Student: The target is the 30S ribosomal protein S30 from Nonlabens.

Target sequence: MEVVFNYQHVTGSTELEAYTKEKLQTIFDRYDWVTRADVFFRLENTSSRETGMIANIRLSAPGPRLFAEESHDTFKESVAKAVDQLKTQCEKRKASLIDHA

Starting binder sequence: DLLEEVYYILGEIVKRNPSFPKKAIKYLRENYGEFFSPFFLVYENDLDKVYYIIWRISRRDPKALREVKDYLLRELREVLQ

Predicted starting complex, target first:
């Protein structure tokens, strides 16, 4: 399983990357057909100083890629929420893959 | 699940017309431009861009997603004739 990070005008950290990989591991463990995650971090230029740390995660899987995007007051929270969104999508994709088997 | 249905239909169109993503981007920009975001520019191929915008629509406006499904079904029927 490959995890690739891209920082859009923000400084990354080994702590953030380790946290993100840990959260993504819960997806990889359950959905072994997910082969890669591309993680993008960006600050949103908004009036909200507490909700502008965006995590965008794209999963590579059979069929179309899966996407989640969350914006919260920390990147870690945004990652956690995006991973939750992706788990829901992975369950739906799993059902679709079974129906077409 | 409506999103998975839409993605399936899009895939069937693209199998028969690989250039369709450019047409779909035009349609989505003209009719659903408010769902575009700066991340649109980071995706290197048009199909991923279409998938991403459709996902953003699905998260925010299920009625709009049904309209996109109807559009894609019309396009599929044209390539199957």
């Amino acid at each position: 399983m490959e995890v690739v990070f891209n920082y859009q005008h923000v400084t990354g950290s080994t702590e953030l990357e380790a946290y993100t990989k840990e959260k993504l591991q819960t997806i990889f463990d359950r959905y072994d057909w997910v082969t890669r995650a591309d993680v993008f971090f960006r600050l949103e230029n908004t009036s909200s100083r507490e909700t502008g740390m965006i995590a965008n995660i794209r999963l590579s899987a059979p069929g179309p890629r899966l996407f989640a995007e969350e914006s919260h007051d920390t990147f870690k929270e945004s990652v956690a929420k995006a991973v939750d969104q992706l788990k829901t999508q992975c369950e739906k994709r799993k059902a679709s893959l079974i129906d077409h088997a | 699940d409506l999103l998975e249905e839409v993605y399936y239909i899009l895939g069937e169109i693209v199998k028969r017309n690989p250039s369709f993503p450019k047409k779909a981007i035009k349609y989505l920009r003209e009719n659903y431009g408010e769902f575009f975001s700066p991340f649109f520019l980071v995706y290197e191929n048009d199909l991923d861009k279409v998938y991403y915008i459709i996902w953003r629509i699905s998260r925010r406006d299920p009625k709009a997603l049904r309209e996109v499904k109807d559009y894609l079904l019309r396009e599929l029927r044209e390539v199957l004739q």

All structures and outcomes here are computed predictions, not measurements.

Following Asp1Asn/Phe39Tyr, how does the binder compare with the starting sequence?

Tutor: It is predicted to bind worse. Binder Asp1 starts out salt-bridged to target Lys92, while Phe39, in helix 3, lies against target Phe40, Arg42, Ile54, Asn56 and Glu69. The variant has no reliable pose, so the lost charge, the added hydroxyl or both could be responsible.

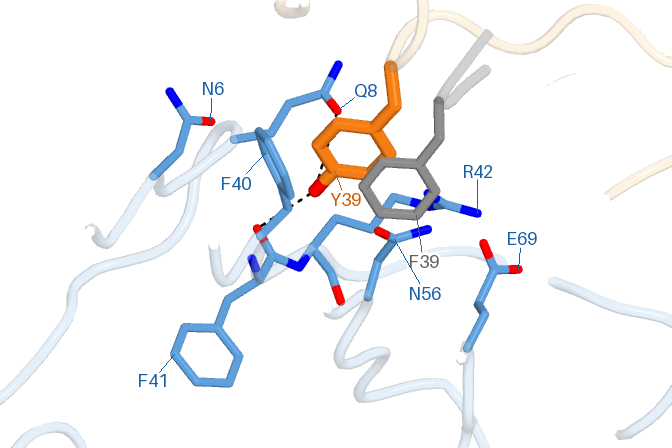
Phe39Tyr, with the old side chain in gray, the new one in orange, and target residues including Phe40, Arg42 and Asn56 in blue. Throughout, dashed lines are the polar contacts of just the one model drawn; a bond that most other predictions lack is treated as absent in the text.

Student: What happens to binding with Tyr43Ile/Tyr51Met?

Tutor: Predicted binding decreases. The binder's loop residue Tyr43 touches target Phe40, Arg58 and Phe67 and hydrogen-bonds to Asn56. Its Tyr51, in helix 4, rests on target Pro64 and Phe67. Without these rings the binder's placement is uncertain, and neither change can be singled out.

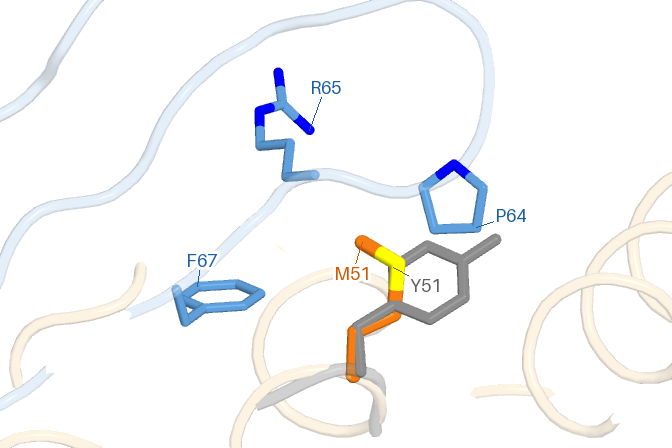
Tyr51Met beside target Pro64, Arg65 and Phe67.

Student: Does the Glu4His/Asp48Leu variant hold onto the target as well as before?

Tutor: No, it is expected to hold on less well, and no clear complex emerges. Binder Glu4, in helix 1, normally pairs with target Arg93, and binder Asp48, in helix 4, with target Arg58 and Arg65. Removing the acids that face these arginines is a plausible cause.

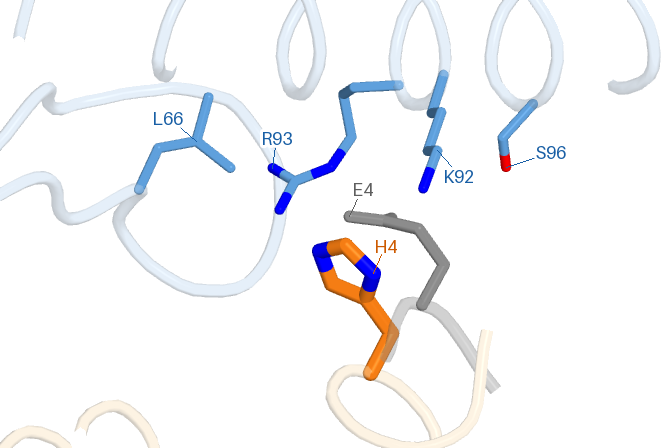
Glu4His near target Lys92, Arg93 and Ser96.

Student: How does Tyr7His/Arg59His compare with the parent sequence?

Tutor: It binds comparably in the prediction, so the parent sequence stays. Binder His7 touches target Pro64, as the tyrosine does. Binder His59 only grazes target Gln85, giving up the arginine's hydrogen bond there and its salt bridge to Glu70. Those links may be dispensable, unless His7 compensates.

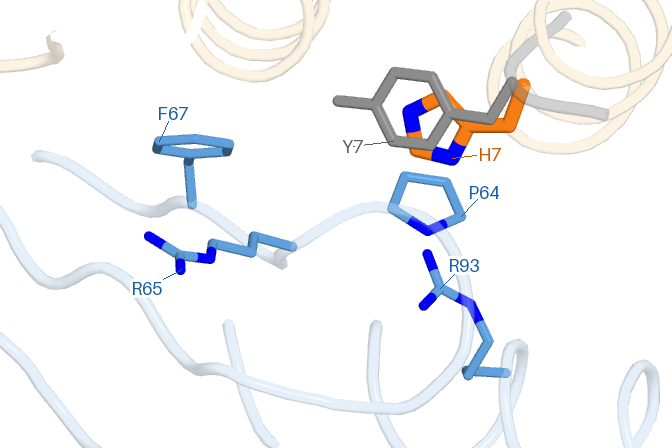
Tyr7His with target Pro64, Arg65, Phe67 and Arg93.

Student: Suppose Leu47Glu/Trp55Phe goes in. What happens to binding?

Tutor: Predicted binding increases, and both changes carry forward. In the binder's helix 4, Phe55 loses tryptophan's hydrogen bond to the backbone of target Phe67, but still covers Phe67, Ala68 and Glu69 and now reaches Gln85. Binder position 47 has no lasting target contact before or after. The smaller ring may fit this strand better, though Glu47 could contribute indirectly.

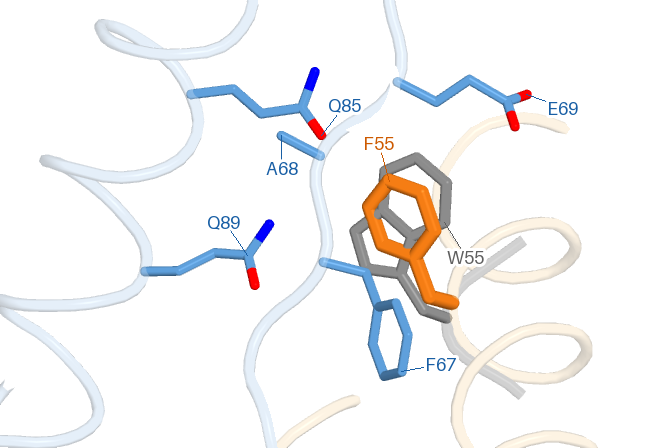
Trp55Phe alongside target Phe67, Ala68, Glu69 and Gln85.

Student: With Tyr43Leu added, does the binder hold on as well?

Tutor: Yes, and even better in the model, so this becomes the parent sequence. Leu43 keeps the contact with target Phe67 and drops those with Phe40, Asn56 and Arg58. Binder Phe39 leaves target Arg42 and Ile54 and, along with binder Asp48, gains contact with Phe67, while binder Glu4 reaches target Ser96. The smaller hydrophobic side chain may let its neighbors close around that exposed ring.

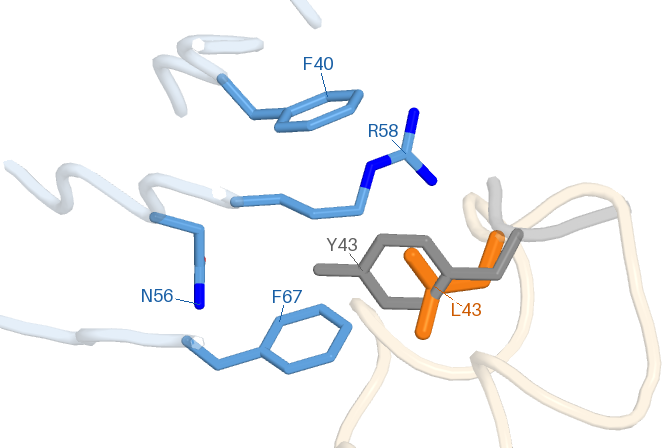
Tyr43Leu among target Phe40, Asn56, Arg58 and Phe67.

Student: Following Glu4Asp/Phe55Leu, how does the binder compare?

Tutor: It is predicted to bind far worse, with no dependable arrangement on the target. In the parent sequence, Glu4 lies along target Lys92, Arg93 and Ser96, and Phe55 sits on target Phe67 and Ala68. Aspartate shortens the reach toward Arg93 and leucine removes a flat ring, but this round cannot separate the effects.

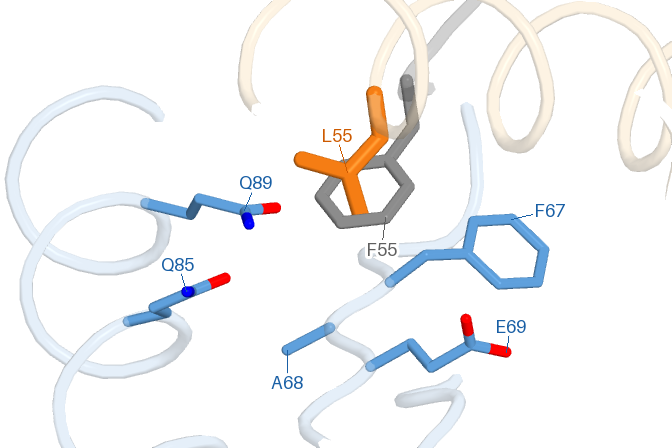
Phe55Leu with target Phe67, Ala68, Glu69 and Gln85.

Student: What does Phe55Leu do by itself?

Tutor: Computed binding falls sharply, and the pose is again unresolved, so this change is sufficient for a large loss. Since tryptophan and phenylalanine both sit on target Phe67 and Ala68, that surface seems to need an aromatic face, which branched leucine lacks.

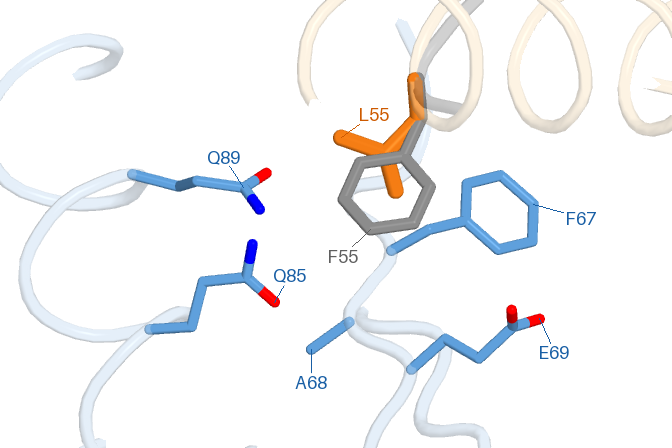
Phe55Leu laid onto the parent sequence's pose, near target Phe67, Ala68 and Glu69.

Student: Does Tyr7Arg/Val42Ser hold on as well as the parent sequence?

Tutor: Yes, about as well by prediction, and it is not carried forward. Binder Arg7 keeps the contact with target Pro64 and adds a hydrogen bond to Gln89, though it approaches the similarly charged Arg93. In helix 3, binder Ser42 trades valine's packing against target Phe40 for a hydrogen bond to Gln8. Gains and losses may be cancelling.

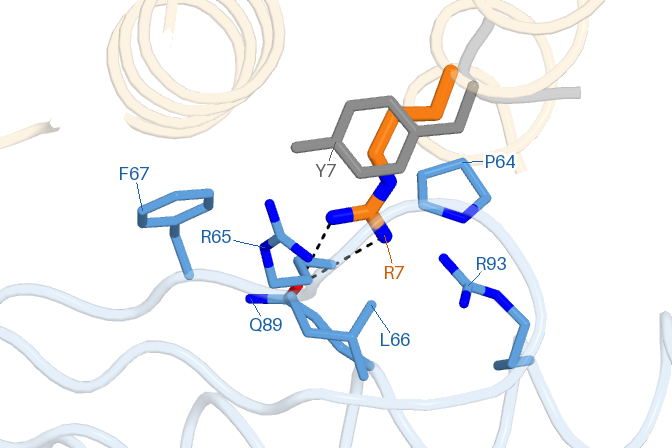
Tyr7Arg near target Pro64, Gln89 and Arg93.

Student: How does Val42Ser alone compare?

Tutor: Its modelled binding is worse. Serine again bonds to target Gln8 and leaves Phe40, and binder Arg59 loses its hydrogen bond to target Gln85. A polar contact, which must compete with water, apparently cannot replace the nonpolar packing. This also suggests that Arg7 offsets a loss in the previous round.

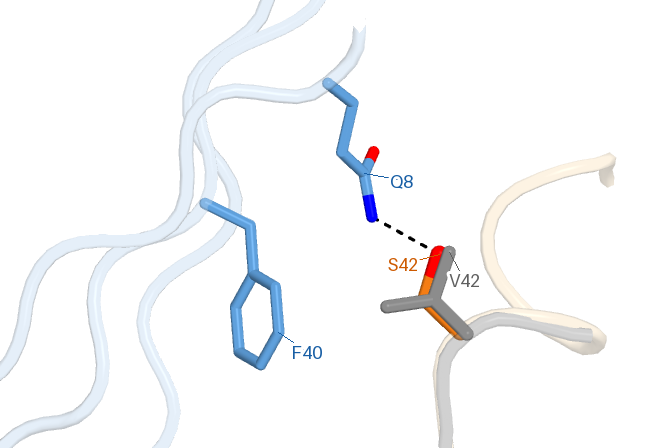
Val42Ser beside target Gln8 and Phe40.

Student: What happens to binding if Tyr8Asp is introduced?

Tutor: It is predicted to decrease. Binder Tyr8, in helix 1, leans on target His100, whereas the short aspartate only brushes His100 and Ser96. Binder Glu4 also loses contact with Ser96, and binder Arg59 its hydrogen bond to target Gln85. The ring may help steady helix 1 against the end of the target's helix.

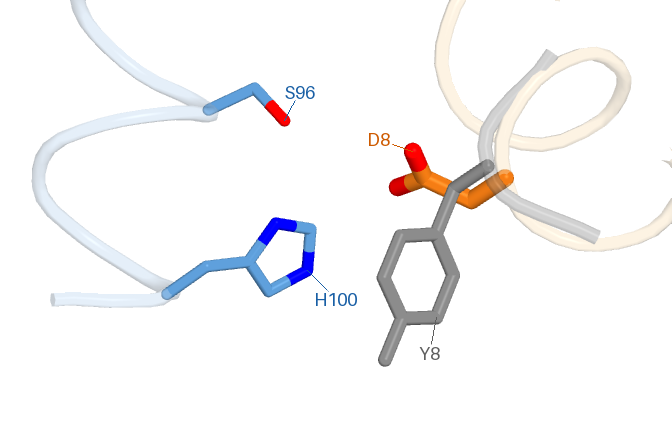
Tyr8Asp with target Ser96 and His100.

Student: Does Asp48Glu/Phe55Arg keep the binder's hold?

Tutor: No, its predicted hold is far weaker, and it finds no convincing pose. Glutamate retains the charge that binder Asp48 offers target Arg58 and Arg65, but is longer. Arginine replaces the ring on target Phe67 and Ala68 with a flexible, charged chain. Given Phe55Leu, losing that ring is a likely cause, while the effect of Glu48 remains unknown.

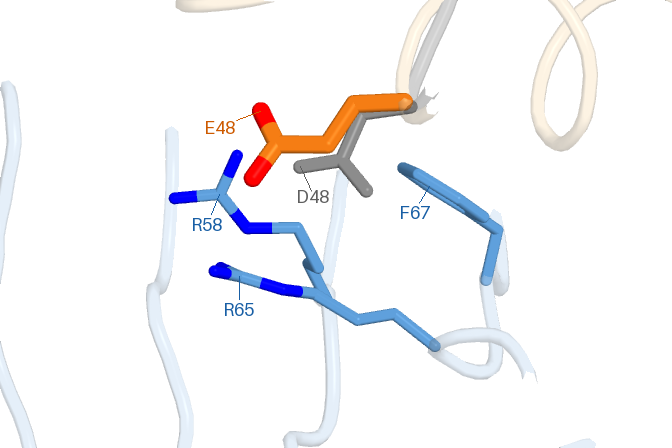
Asp48Glu laid onto the parent sequence's pose, with target Arg58, Arg65 and Phe67.

Student: Following Leu43Gly, how does the binder compare?

Tutor: It is expected to bind far worse and cannot be placed with confidence. Glycine removes the side chain that meets target Phe67 and may also loosen the binder's loop. Although leucine improves on tyrosine here, some hydrophobic bulk appears necessary.

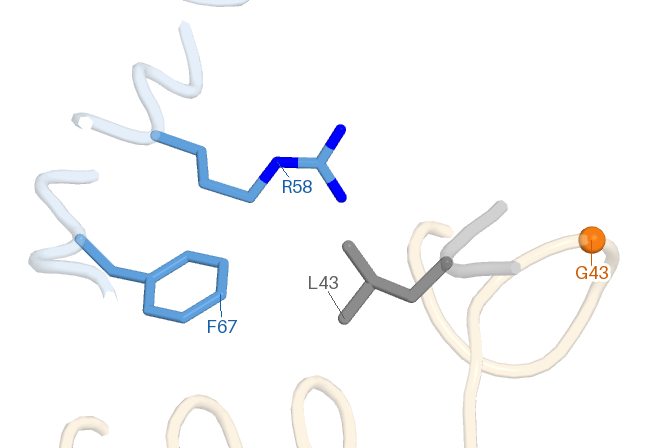
Leu43Gly laid onto the parent sequence's pose, beside target Arg58 and Phe67.

Student: What happens with Glu4Asp/Phe39Met?

Tutor: Predicted binding drops steeply, leaving no trustworthy new contacts to inspect. Binder Phe39 normally nestles against target Phe40, Asn56 and Phe67, where flexible methionine may fit less well than a ring. Binder Asp4 may also fall short of target Arg93. Neither change appears alone, so their shares are unclear.

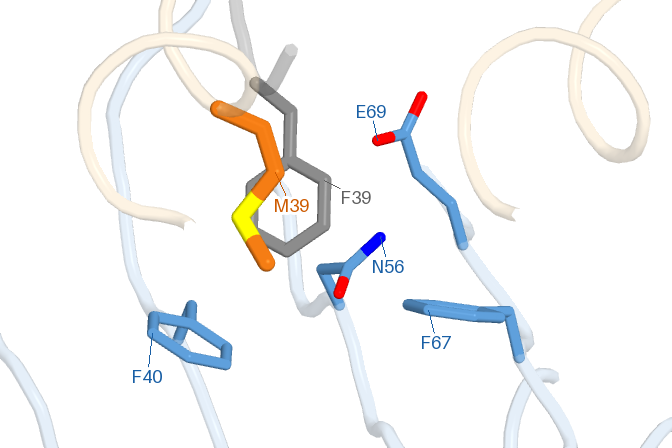
Phe39Met among target Phe40, Asn56, Phe67 and Glu69.

Student: Does Asp1Arg/Tyr8Arg hold on as well as before?

Tutor: No, it holds on far less well in the prediction, with no settled pose. The changes remove the acid paired with target Lys92 and the ring against His100. They also bring positive charge toward a target helix already carrying Lys92 and Arg93, so repulsion is a reasonable inference.

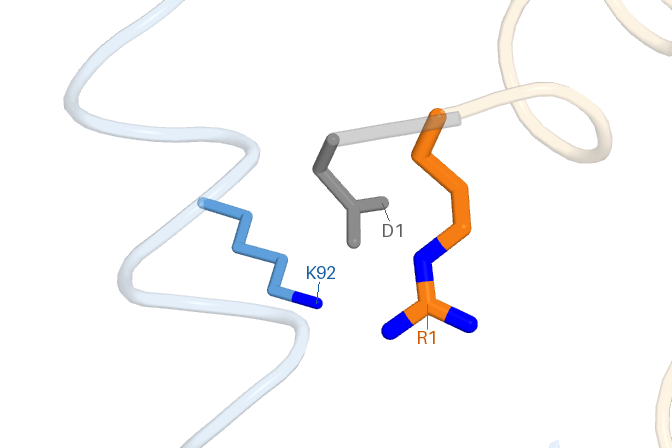
Asp1Arg next to target Lys92.

Student: How does Tyr51Phe/Phe55Leu compare with the parent sequence?

Tutor: Its computed binding is far worse, and its position on the target is uncertain. Binder position 51, which contacts target Pro64 and Phe67, loses only a hydroxyl, while position 55 loses its ring. Phe55Leu alone produces a large loss too, so this round says little about Phe51.

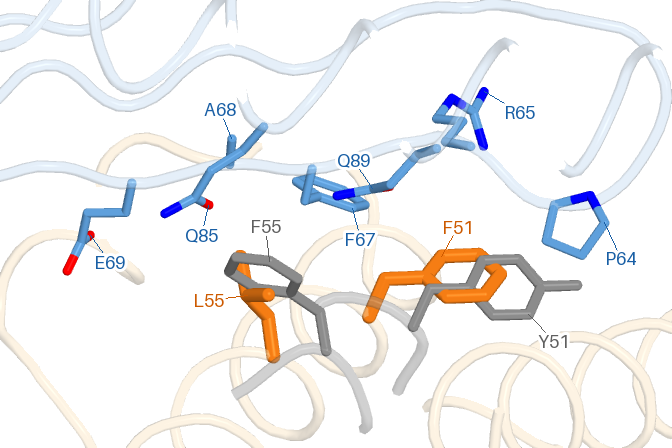
Tyr51Phe/Phe55Leu with target Pro64, Phe67, Ala68 and Glu69.

Student: Suppose the changes are Tyr7Arg/Leu10Ala. What happens to binding?

Tutor: Predicted binding increases greatly, and both are kept. Like the tyrosine, binder Arg7 touches target Pro64, and it adds a hydrogen bond to Gln89 despite nearby Arg93. Binder Leu3 now meets Gln89 too, although binder Asp1 loses its salt bridge to target Lys92 and binder Arg59 its hydrogen bond to target Gln85.

The rounds with Val42Ser suggest a benefit from Arg7, and here the binder retains Val42. Position 10 makes no persistent target contact as leucine or alanine. It might alter how helix 1 sits, but the contacts do not explain its share.

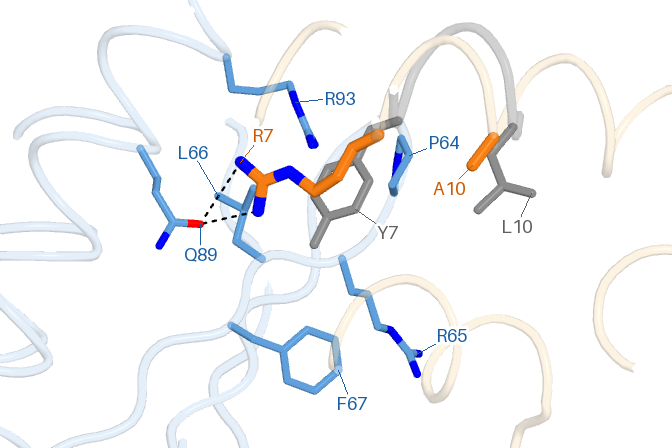
Tyr7Arg/Leu10Ala with target Pro64, Gln89 and Arg93.

Student: Does Phe39Ala/Tyr52Lys hold on as well as this new parent sequence?

Tutor: No, its expected hold is far weaker, with no well-defined complex. Alanine removes the ring facing target Phe40, Asn56 and Phe67. Binder Tyr52, in helix 4, lies against target Phe67 and Glu69 and hydrogen-bonds to the latter. Lysine could in principle pair with Glu69, but would not reproduce that flat surface. Either loss could matter.

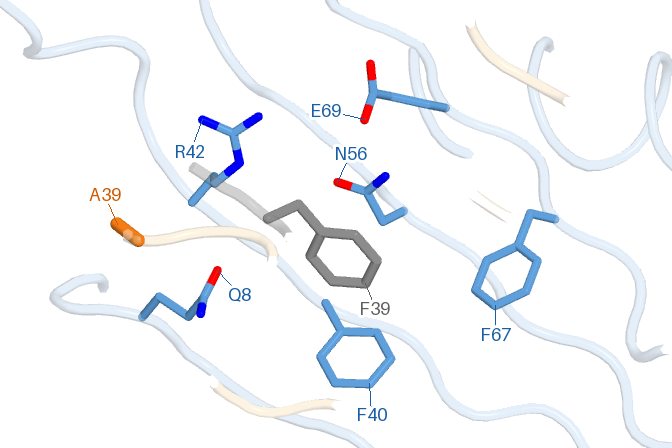
Phe39Ala laid onto the parent sequence's pose, near target Phe40, Asn56 and Phe67.

Student: Which design comes out best overall?

Tutor: The one carrying Tyr7Arg/Leu10Ala/Tyr43Leu/Leu47Glu/Trp55Phe. It is predicted to bind far better than the starting binder, with a confidently modelled interface.

Final sequence: DLLEEVRYIAGEIVKRNPSFPKKAIKYLRENYGEFFSPFFLVLENDEDKVYYIIFRISRRDPKALREVKDYLLRELREVLQ

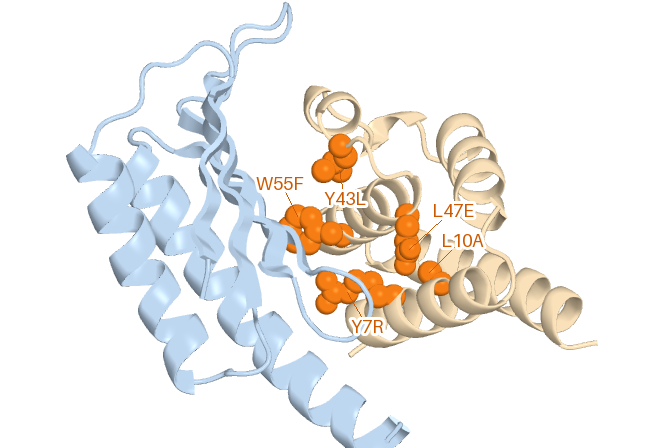
The whole final complex, with the target in pale blue, the binder in pale orange and the side chains that differ from the start as orange spheres.

Student: What does this target want from a binder?

Tutor: The predictions favor a hydrophobic cluster around target Phe67, made by binder Phe39, Leu43, Tyr51, Tyr52 and Phe55. Single changes give the firmest support to an aromatic ring at binder position 55, leucine over tyrosine or glycine at 43, nonpolar valine at 42 against target Phe40, and tyrosine at 8 against target His100.

Around that cluster, they favor binder acids at 4 and 48, facing target Arg93 and the Arg58 and Arg65 pair respectively, and arginine at 7 reaching target Gln89, accompanied by alanine at 10. These preferences, like those for the rings at 39, 51 and 52, rest on paired changes and are less certain. Binder Arg56, Arg59 and Arg60 complement target Glu69 and Glu70, though Arg59 appears replaceable.

The predictions argue against stripping rings from the cluster, removing the side chain at 43, exchanging the packing at 42 for a small polar contact, or placing arginines at both 1 and 8, opposite the target's positively charged helix.